Mutations in a nanobody directed at an Alistipes FDX-ACB domain

The nanobody covered a surface of the Alistipes FDX-ACB domain-containing protein where a helix runs through an acidic loop into a largely hydrophobic strand. All structures and binding effects described here were computed, not measured in a laboratory.

Target sequence: MYLCFICQSEWTMYGVRDRLSAVLRRLKVKYISEPFYPASCRKFSVPKSEPSEYGVEFHIRIDPDDPRRSEVRQAAQHIADAAEEVIRLDIRM

Starting nanobody: QVQLQESGGGLVQAGGSLRLSCAASGTLSRVNYMGWYRQAPGKERELVAGIYRSGRTEYADSVKGRFTISRDNAKNTVYLQMNSLKPEDTAVYYCAVRKLVLSGDKGPGTYWGQGTQVTVSS

Co-folded model of the target and the binder:
């Protein structure tokens, strides 16, 4: 299972990373997460002296038929909906 | 899709005031941010002011204390009150709306108005 958050600020990116990580640890799901800098949206008039978008990707080890897949998806969705600086949530099952 | 209708631009003398309006319509679920950007000839588009779903606001340093952003959630409308206008504020002002984009969504994350000209004369 792959997912990523694209965020407006570094603060929000680390916040959503930590929140989803806590859920995955509670569910005893193995994962790795890695920050990255998406290139595509800096031109939307965010000041160019700093990165304008902050990504974090998750590689999550869950079998396709595991009921915890739905729980992880719902948690990621809730985290994204609650954090007003999340721009994008991609989930690939 | 989101459609944006801007109004309130025009010509004004330095020291004067204008109020810009932007009404959003269409599919407005997961709108997290509405804001104003401006672009003067030969310059890059820059943030002027924005308002988040929570009501938290942000402003460019050049407009703090002079401009105020506000939102009417019932009308899906954002306003920019521009006071103490300077010739340096002359630009095309663009309304922007940002939505949370999910897997399978086909629309862009940011929607732009067509822009409204603001001209501040000496």
């Amino acid at each position: 299972m792959y997912l990523c958050f694209i965020c407006q600020s570094e603060w929000t990116m680390y916040g959503v990373r930590d929140r989803l990580s806590a859920v995955l640890r509670r569910l005893k799901v193995k994962y790795i997460s890695e920050p990255f800098y998406p290139a595509s949206c800096r031109k939307f008039s965010v000041p160019k002296s700093e990165p304008s978008e902050y990504g974090v990707e998750f590689h999550i080890r869950i079998d396709p038929d595991d009921p915890r897949r739905s729980e992880v998806r719902q948690a990621a969705q809730h985290i994204a909906d609650a954090a007003e600086e999340v721009i994008r949530l991609d989930i690939r099952m | 899709q989101v459609q944006l209708q801007e109004s309130g631009g025009g010509l004004v003398q330095a020291g004067g005031s204008l109020r810009l309006s932007c009404a959003a319509s269409g599919t407005l679920s997961r709108v997290n941010y509405m804001g104003w950007y401006r672009q003067a000839p030969g310059k890059e588009r820059e943030l002027v002011a924005g308002i988040y779903r929570s009501g938290r606001t942000e402003y460019a340093d050049s407009v703090k204390g002079r401009f105020t952003i506000s939102r009417d959630n019932a009308k899906n409308t954002v306003y920019l009150q521009m006071n103490s206008l300077k010739p340096e504020d002359t630009a095309v002002y663009y309304c922007a709306v940002r939505k949370l984009v999910l897997s399978g969504d086909k629309g862009p994350g940011t929607y732009w108005g067509q822009g409204t000209q603001v001209t501040v004369s000496s």

Residues were numbered sequentially along each chain, without an antibody numbering scheme. Initially, the binder's CDR1 and CDR2 faced target D81, E84 and E85, while CDR3 lay along the strand from target I87 to I91. Each variant was compared with the parent sequence, the best design up to that point.

With N to K at position 32 and S to N at position 54, predicted binding was impaired. Binder N32 (CDR1) had rested against target E84, and S54 (CDR2) had hydrogen-bonded to it. The variant could not be placed reliably, so its contacts offered no explanation.

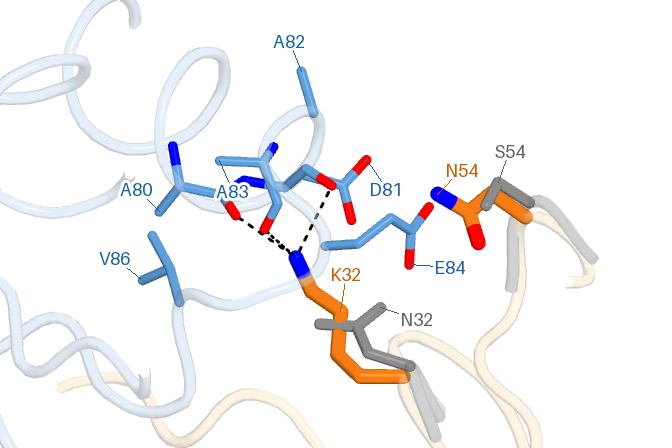
N to K at position 32 and S to N at position 54 near target D81 and E84, with old side chains gray, new ones orange and target residues blue. Each close-up shows one of several predicted models, with close polar atoms joined by dashes; the discussion ignores those that don't recur across predictions.

V to R at position 101 destabilized the modelled complex. This CDR3 valine had paired its backbone with target I87 and L89 and lain against target R88. No dependable pose emerged, although repulsion between the arginines was a plausible cause.

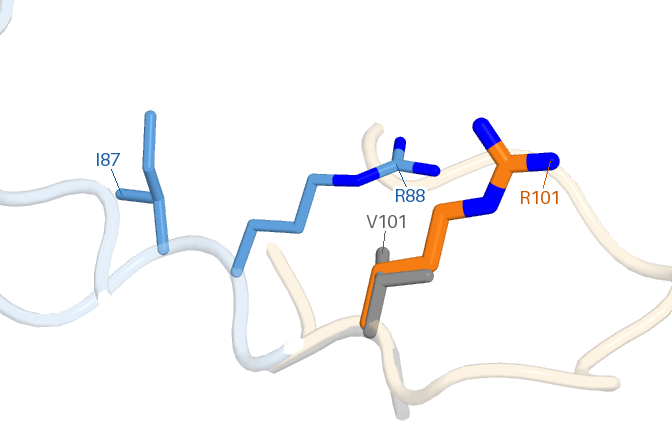
V to R at position 101, beside target I87 and R88.

After R to K at position 56 and L to F at position 102, computed binding deteriorated. Binder R56 (CDR2) had formed salt bridges with target E84 and E85, and L102 (CDR3) had contacted target L89. The new binding geometry was uncertain, and neither mutation could be singled out.

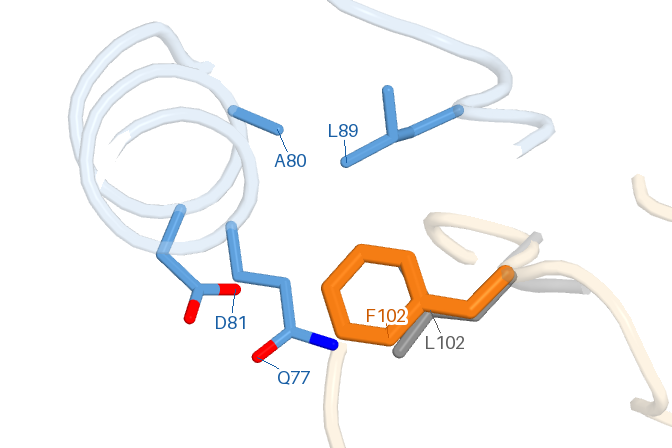
L to F at position 102, near target Q77 and L89.

The variant with N to K at position 32 and Y to R at position 52 was predicted to bind more strongly. Binder K32 hydrogen-bonded to the backbone of target A80, D81, A83 and V86, probably exploiting the carbonyls exposed where the helix ends. In CDR2, Y52 had lain against target E84 and E85, whereas R52 hydrogen-bonded to target Q8 and the E84 backbone. Although binder S54 lost its backbone bond to E84, this variant became the parent sequence.

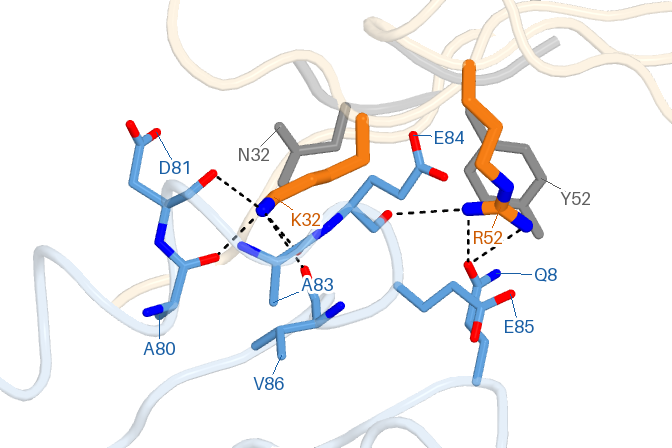
N to K at position 32 and Y to R at position 52, with target Q8, A80, D81, A83, E84 and V86.

Carrying R to F at position 98 and L to I at position 102, the binder was expected to underperform the parent sequence. In CDR3, F98 contacted target V46 and I87 but lacked the arginine's salt bridge to target E50, and I102 only grazed target Q77 and L89. The pose shifted, bringing binder Y33 and L47 against target P47 and loosening the hold of K32 and R52 on target E84.

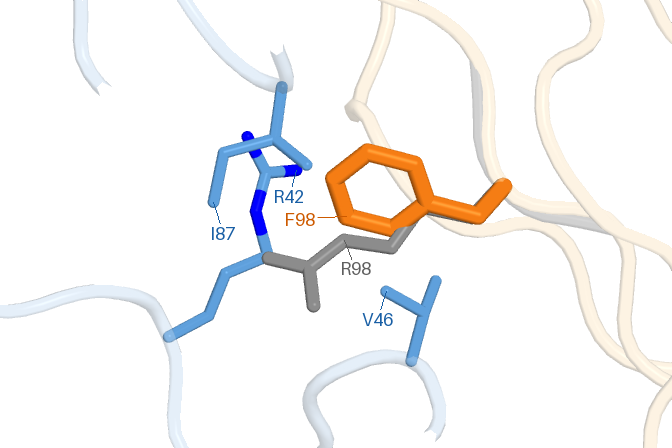
R to F at position 98 near target V46 and I87, with the old binder laid onto the new pose.

Predicted binding under R to L at position 98 alone was impaired. Leucine retained contact with target I87 but could not pair with target E50, which may have explained the decline. Binder K32 and R52 also lost hydrogen bonds to the backbone of target V86 and E84, respectively.

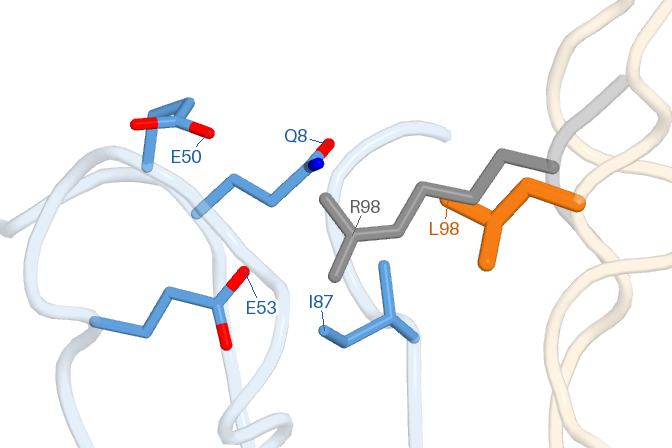
R to L at position 98, with target E50, E53 and I87.

Y to R at position 33 with L to I at position 102 stabilized the modelled complex. Binder Y33 (CDR1) had made no lasting contact, whereas R33 lightly touched target Q8 and E50, adding positive charge near an acid. Binder I102 only brushed target L89, and V101 lost its packing against R88, but R30 gained a salt bridge with target D81 and K32 packed against V86. The contributions could not be separated, and both mutations entered the parent sequence.

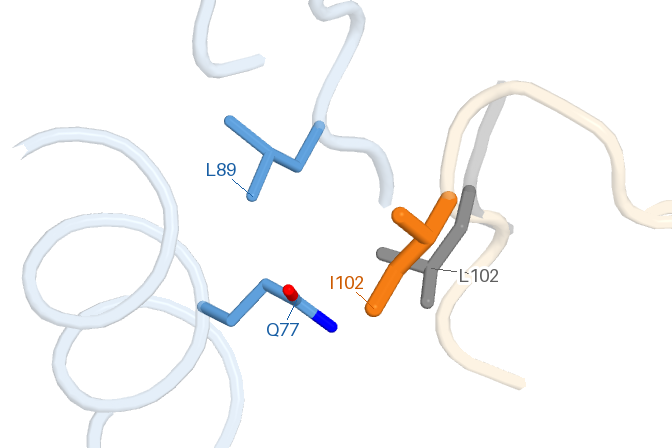
L to I at position 102, near target Q77 and L89.

With K to Q at position 32 and R to Y at position 52, computed binding deteriorated sharply. Of the lysine's hydrogen bonds, Q32 kept only that to target V86, while Y52 lay against target E84 without the arginine's hydrogen bonds. Removing both positive charges probably suited the acidic loop poorly.

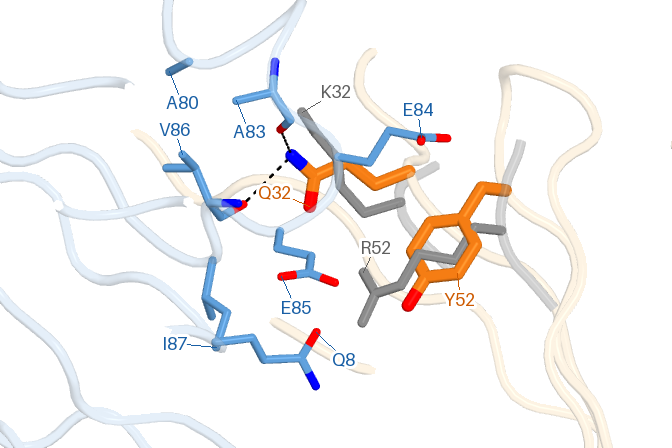
K to Q at position 32 and R to Y at position 52, with target Q8, A80, A83, E84 and V86.

The variant with R to L at position 98, now made in the current parent sequence, was predicted to bind more strongly. Leucine preserved contact with target I87 while giving up a salt bridge, this time to target E53, and binder V101 regained its packing against target R88. Binder R33 paired with target E50 in this variant, which may have made the charge at position 98 dispensable where earlier it was not. The mutation was carried forward.

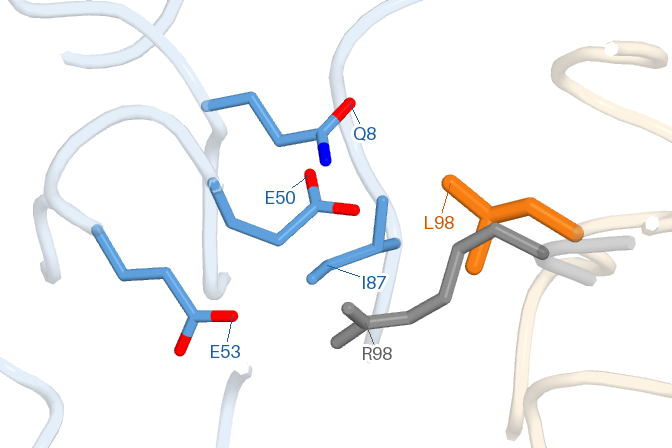
R to L at position 98, with target Q8, E50, E53 and I87.

With R to Q at position 53 and L to V at position 98, the binder was expected to fall short of the parent sequence. Binder R53 (CDR2) had hydrogen-bonded to the backbone of target D81, whereas Q53 merely skimmed E84. Valine still reached target I87, so either the lost bond or the smaller hydrophobic side chain could have mattered.

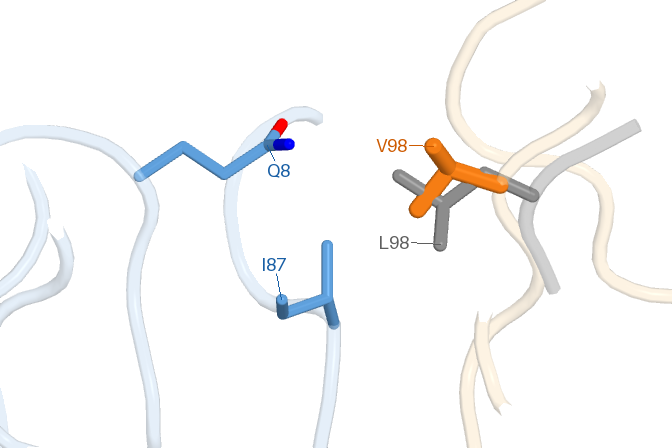
L to V at position 98, beside target Q8 and I87.

Predicted binding under R to K at position 56 alone was impaired. Despite its charge, lysine held no stable contact, suggesting that bridging target E84 and E85 depended on arginine's longer reach and broad guanidinium group.

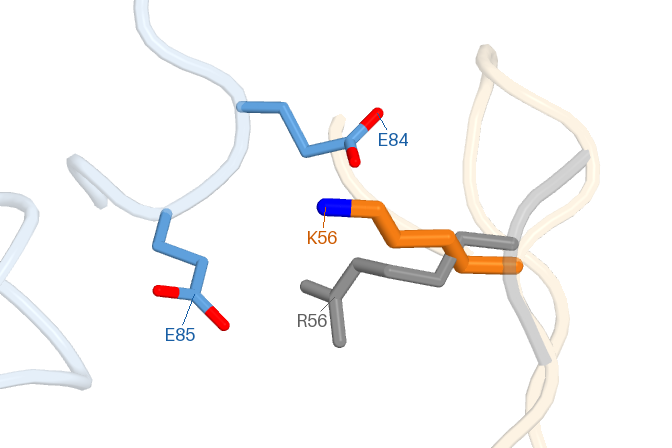
R to K at position 56, near target E84 and E85.

R to Y at position 52 alone strongly destabilized the modelled complex. Tyrosine still hydrogen-bonded to target Q8 and contacted E84, but the bond to the E84 backbone disappeared, as did the packing of binder K32 against that residue. Arginine's charge and backbone contact thus appeared important here.

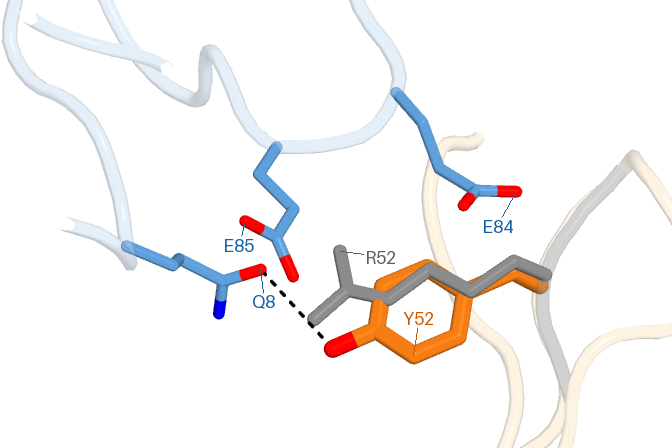
R to Y at position 52, with target Q8, E84 and E85.

After R to H at position 56 and V to H at position 101, computed binding fell steeply. Binder H56, shorter and mostly uncharged, scarcely reached target E84 and formed no salt bridges. H101 maintained backbone pairing with target I87 and L89 but lost the valine's packing against R88.

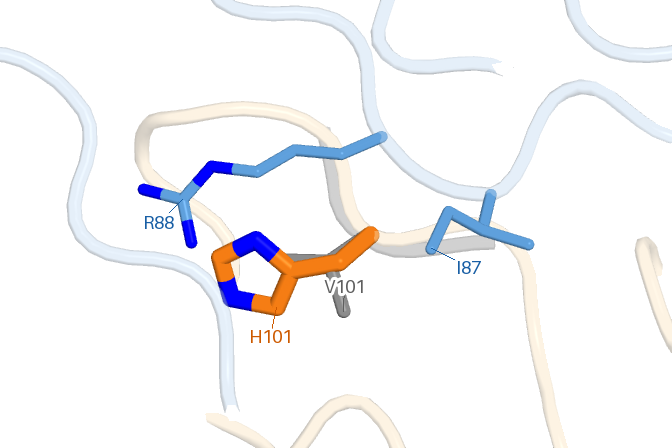
V to H at position 101, beside target I87 and R88.

The variant with R to Y at position 33 and L to I at position 100 was predicted to bind much less strongly. Binder Y33 forfeited the salt bridge to target E50. In CDR3, I100 retained target A80, V86 and I87 but lost D81 and R88, possibly because it branches closer to the backbone than leucine. Binder K32 and R52 also lost bonds to the target backbone.

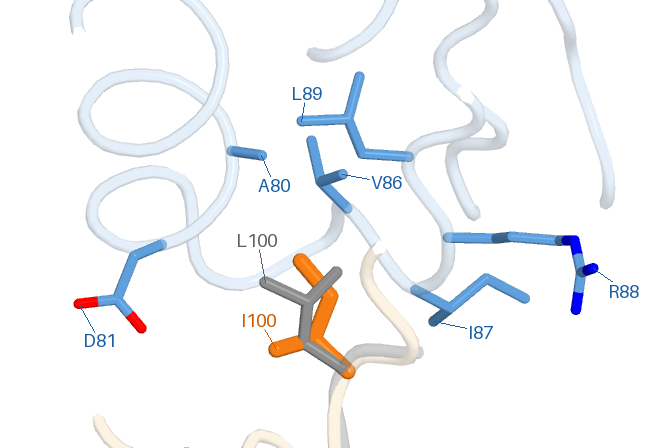
L to I at position 100, with target A80, D81, V86, I87 and R88.

Given K to V at position 32 and K to F at position 99, the binder was expected to trail the parent sequence. The valine side chain could not donate hydrogen bonds to the target backbone and made only glancing contacts. Position 99 in CDR3 hardly touched target I87 with either residue, making position 32 the likelier cause.

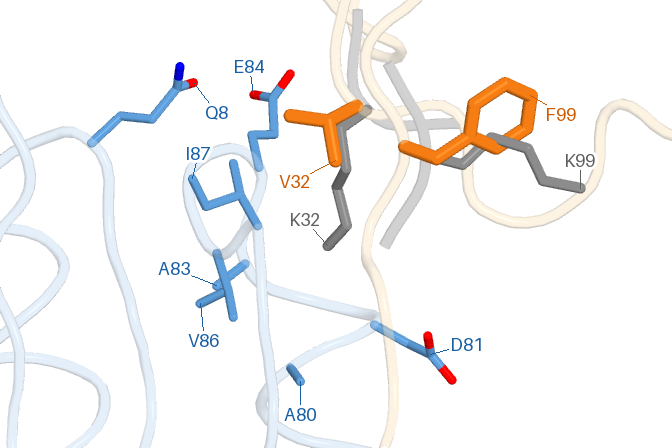
K to V at position 32 and K to F at position 99, with target A80, D81, E84, V86 and I87.

Predicted binding under M to R at position 34 and R to Y at position 52 was impaired. Position 34 in CDR1 made no persistent contact before or after. Binder Y52 contacted target E84 but lacked the arginine's hydrogen bonds, and a new salt bridge between binder R53 and target D81 apparently did not compensate.

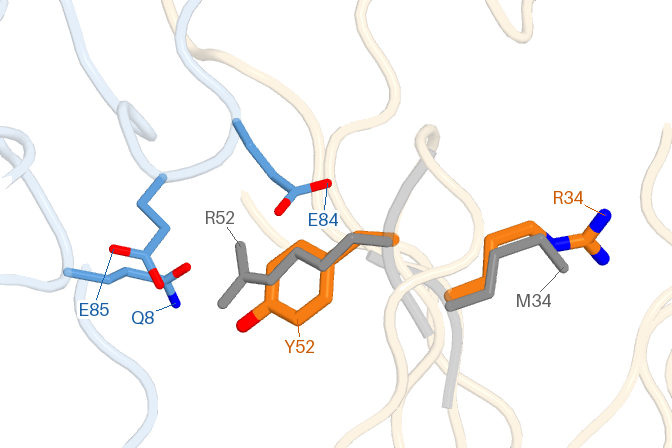
R to Y at position 52 and M to R at position 34, with target Q8, E84 and E85.

The best design carried N to K at position 32, Y to R at positions 33 and 52, R to L at position 98 and L to I at position 102. It was predicted to bind far better than the starting nanobody, and its interface was modelled with confidence.

Final nanobody: QVQLQESGGGLVQAGGSLRLSCAASGTLSRVKRMGWYRQAPGKERELVAGIRRSGRTEYADSVKGRFTISRDNAKNTVYLQMNSLKPEDTAVYYCAVLKLVISGDKGPGTYWGQGTQVTVSS

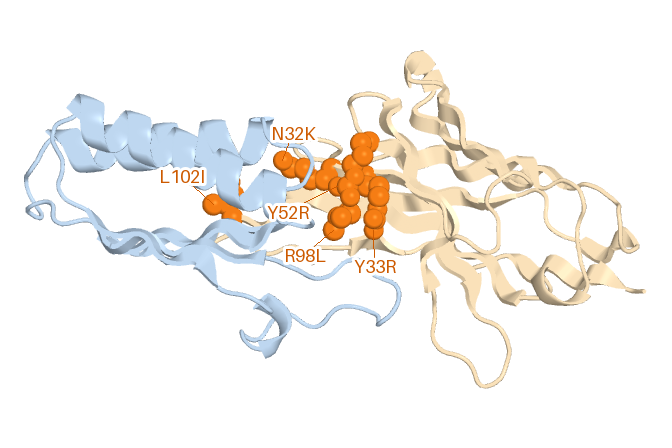
The final complex, with the target pale blue, the binder pale orange and side chains that differ from the start as orange spheres.

Overall, the predictions favored positively charged hydrogen-bond donors around the target's helix end and acidic loop: binder K32 and R53 toward the backbone, R52 toward Q8 and E84, and R56 across E84 and E85. Single mutations supported arginine at positions 52 and 56, whereas the evidence for K32 and R53 came from paired changes. Target E50 appeared to need a basic partner, and leucine at binder position 98, against target I87, was favored only once R33 and I102 were present.

Along the target strand, the predictions favored hydrophobic L100 and V101, with backbone pairing through binder V101 and S103. Framework residues Y37, E44, R45 and L47 added contacts to target K48, S49 and E50 but were never varied. The predictions argued against tyrosine at position 52, lysine at 56 and arginine at 101, and more tentatively against neutral residues at 32, 33 and 53, isoleucine at 100 and histidine at 56 or 101.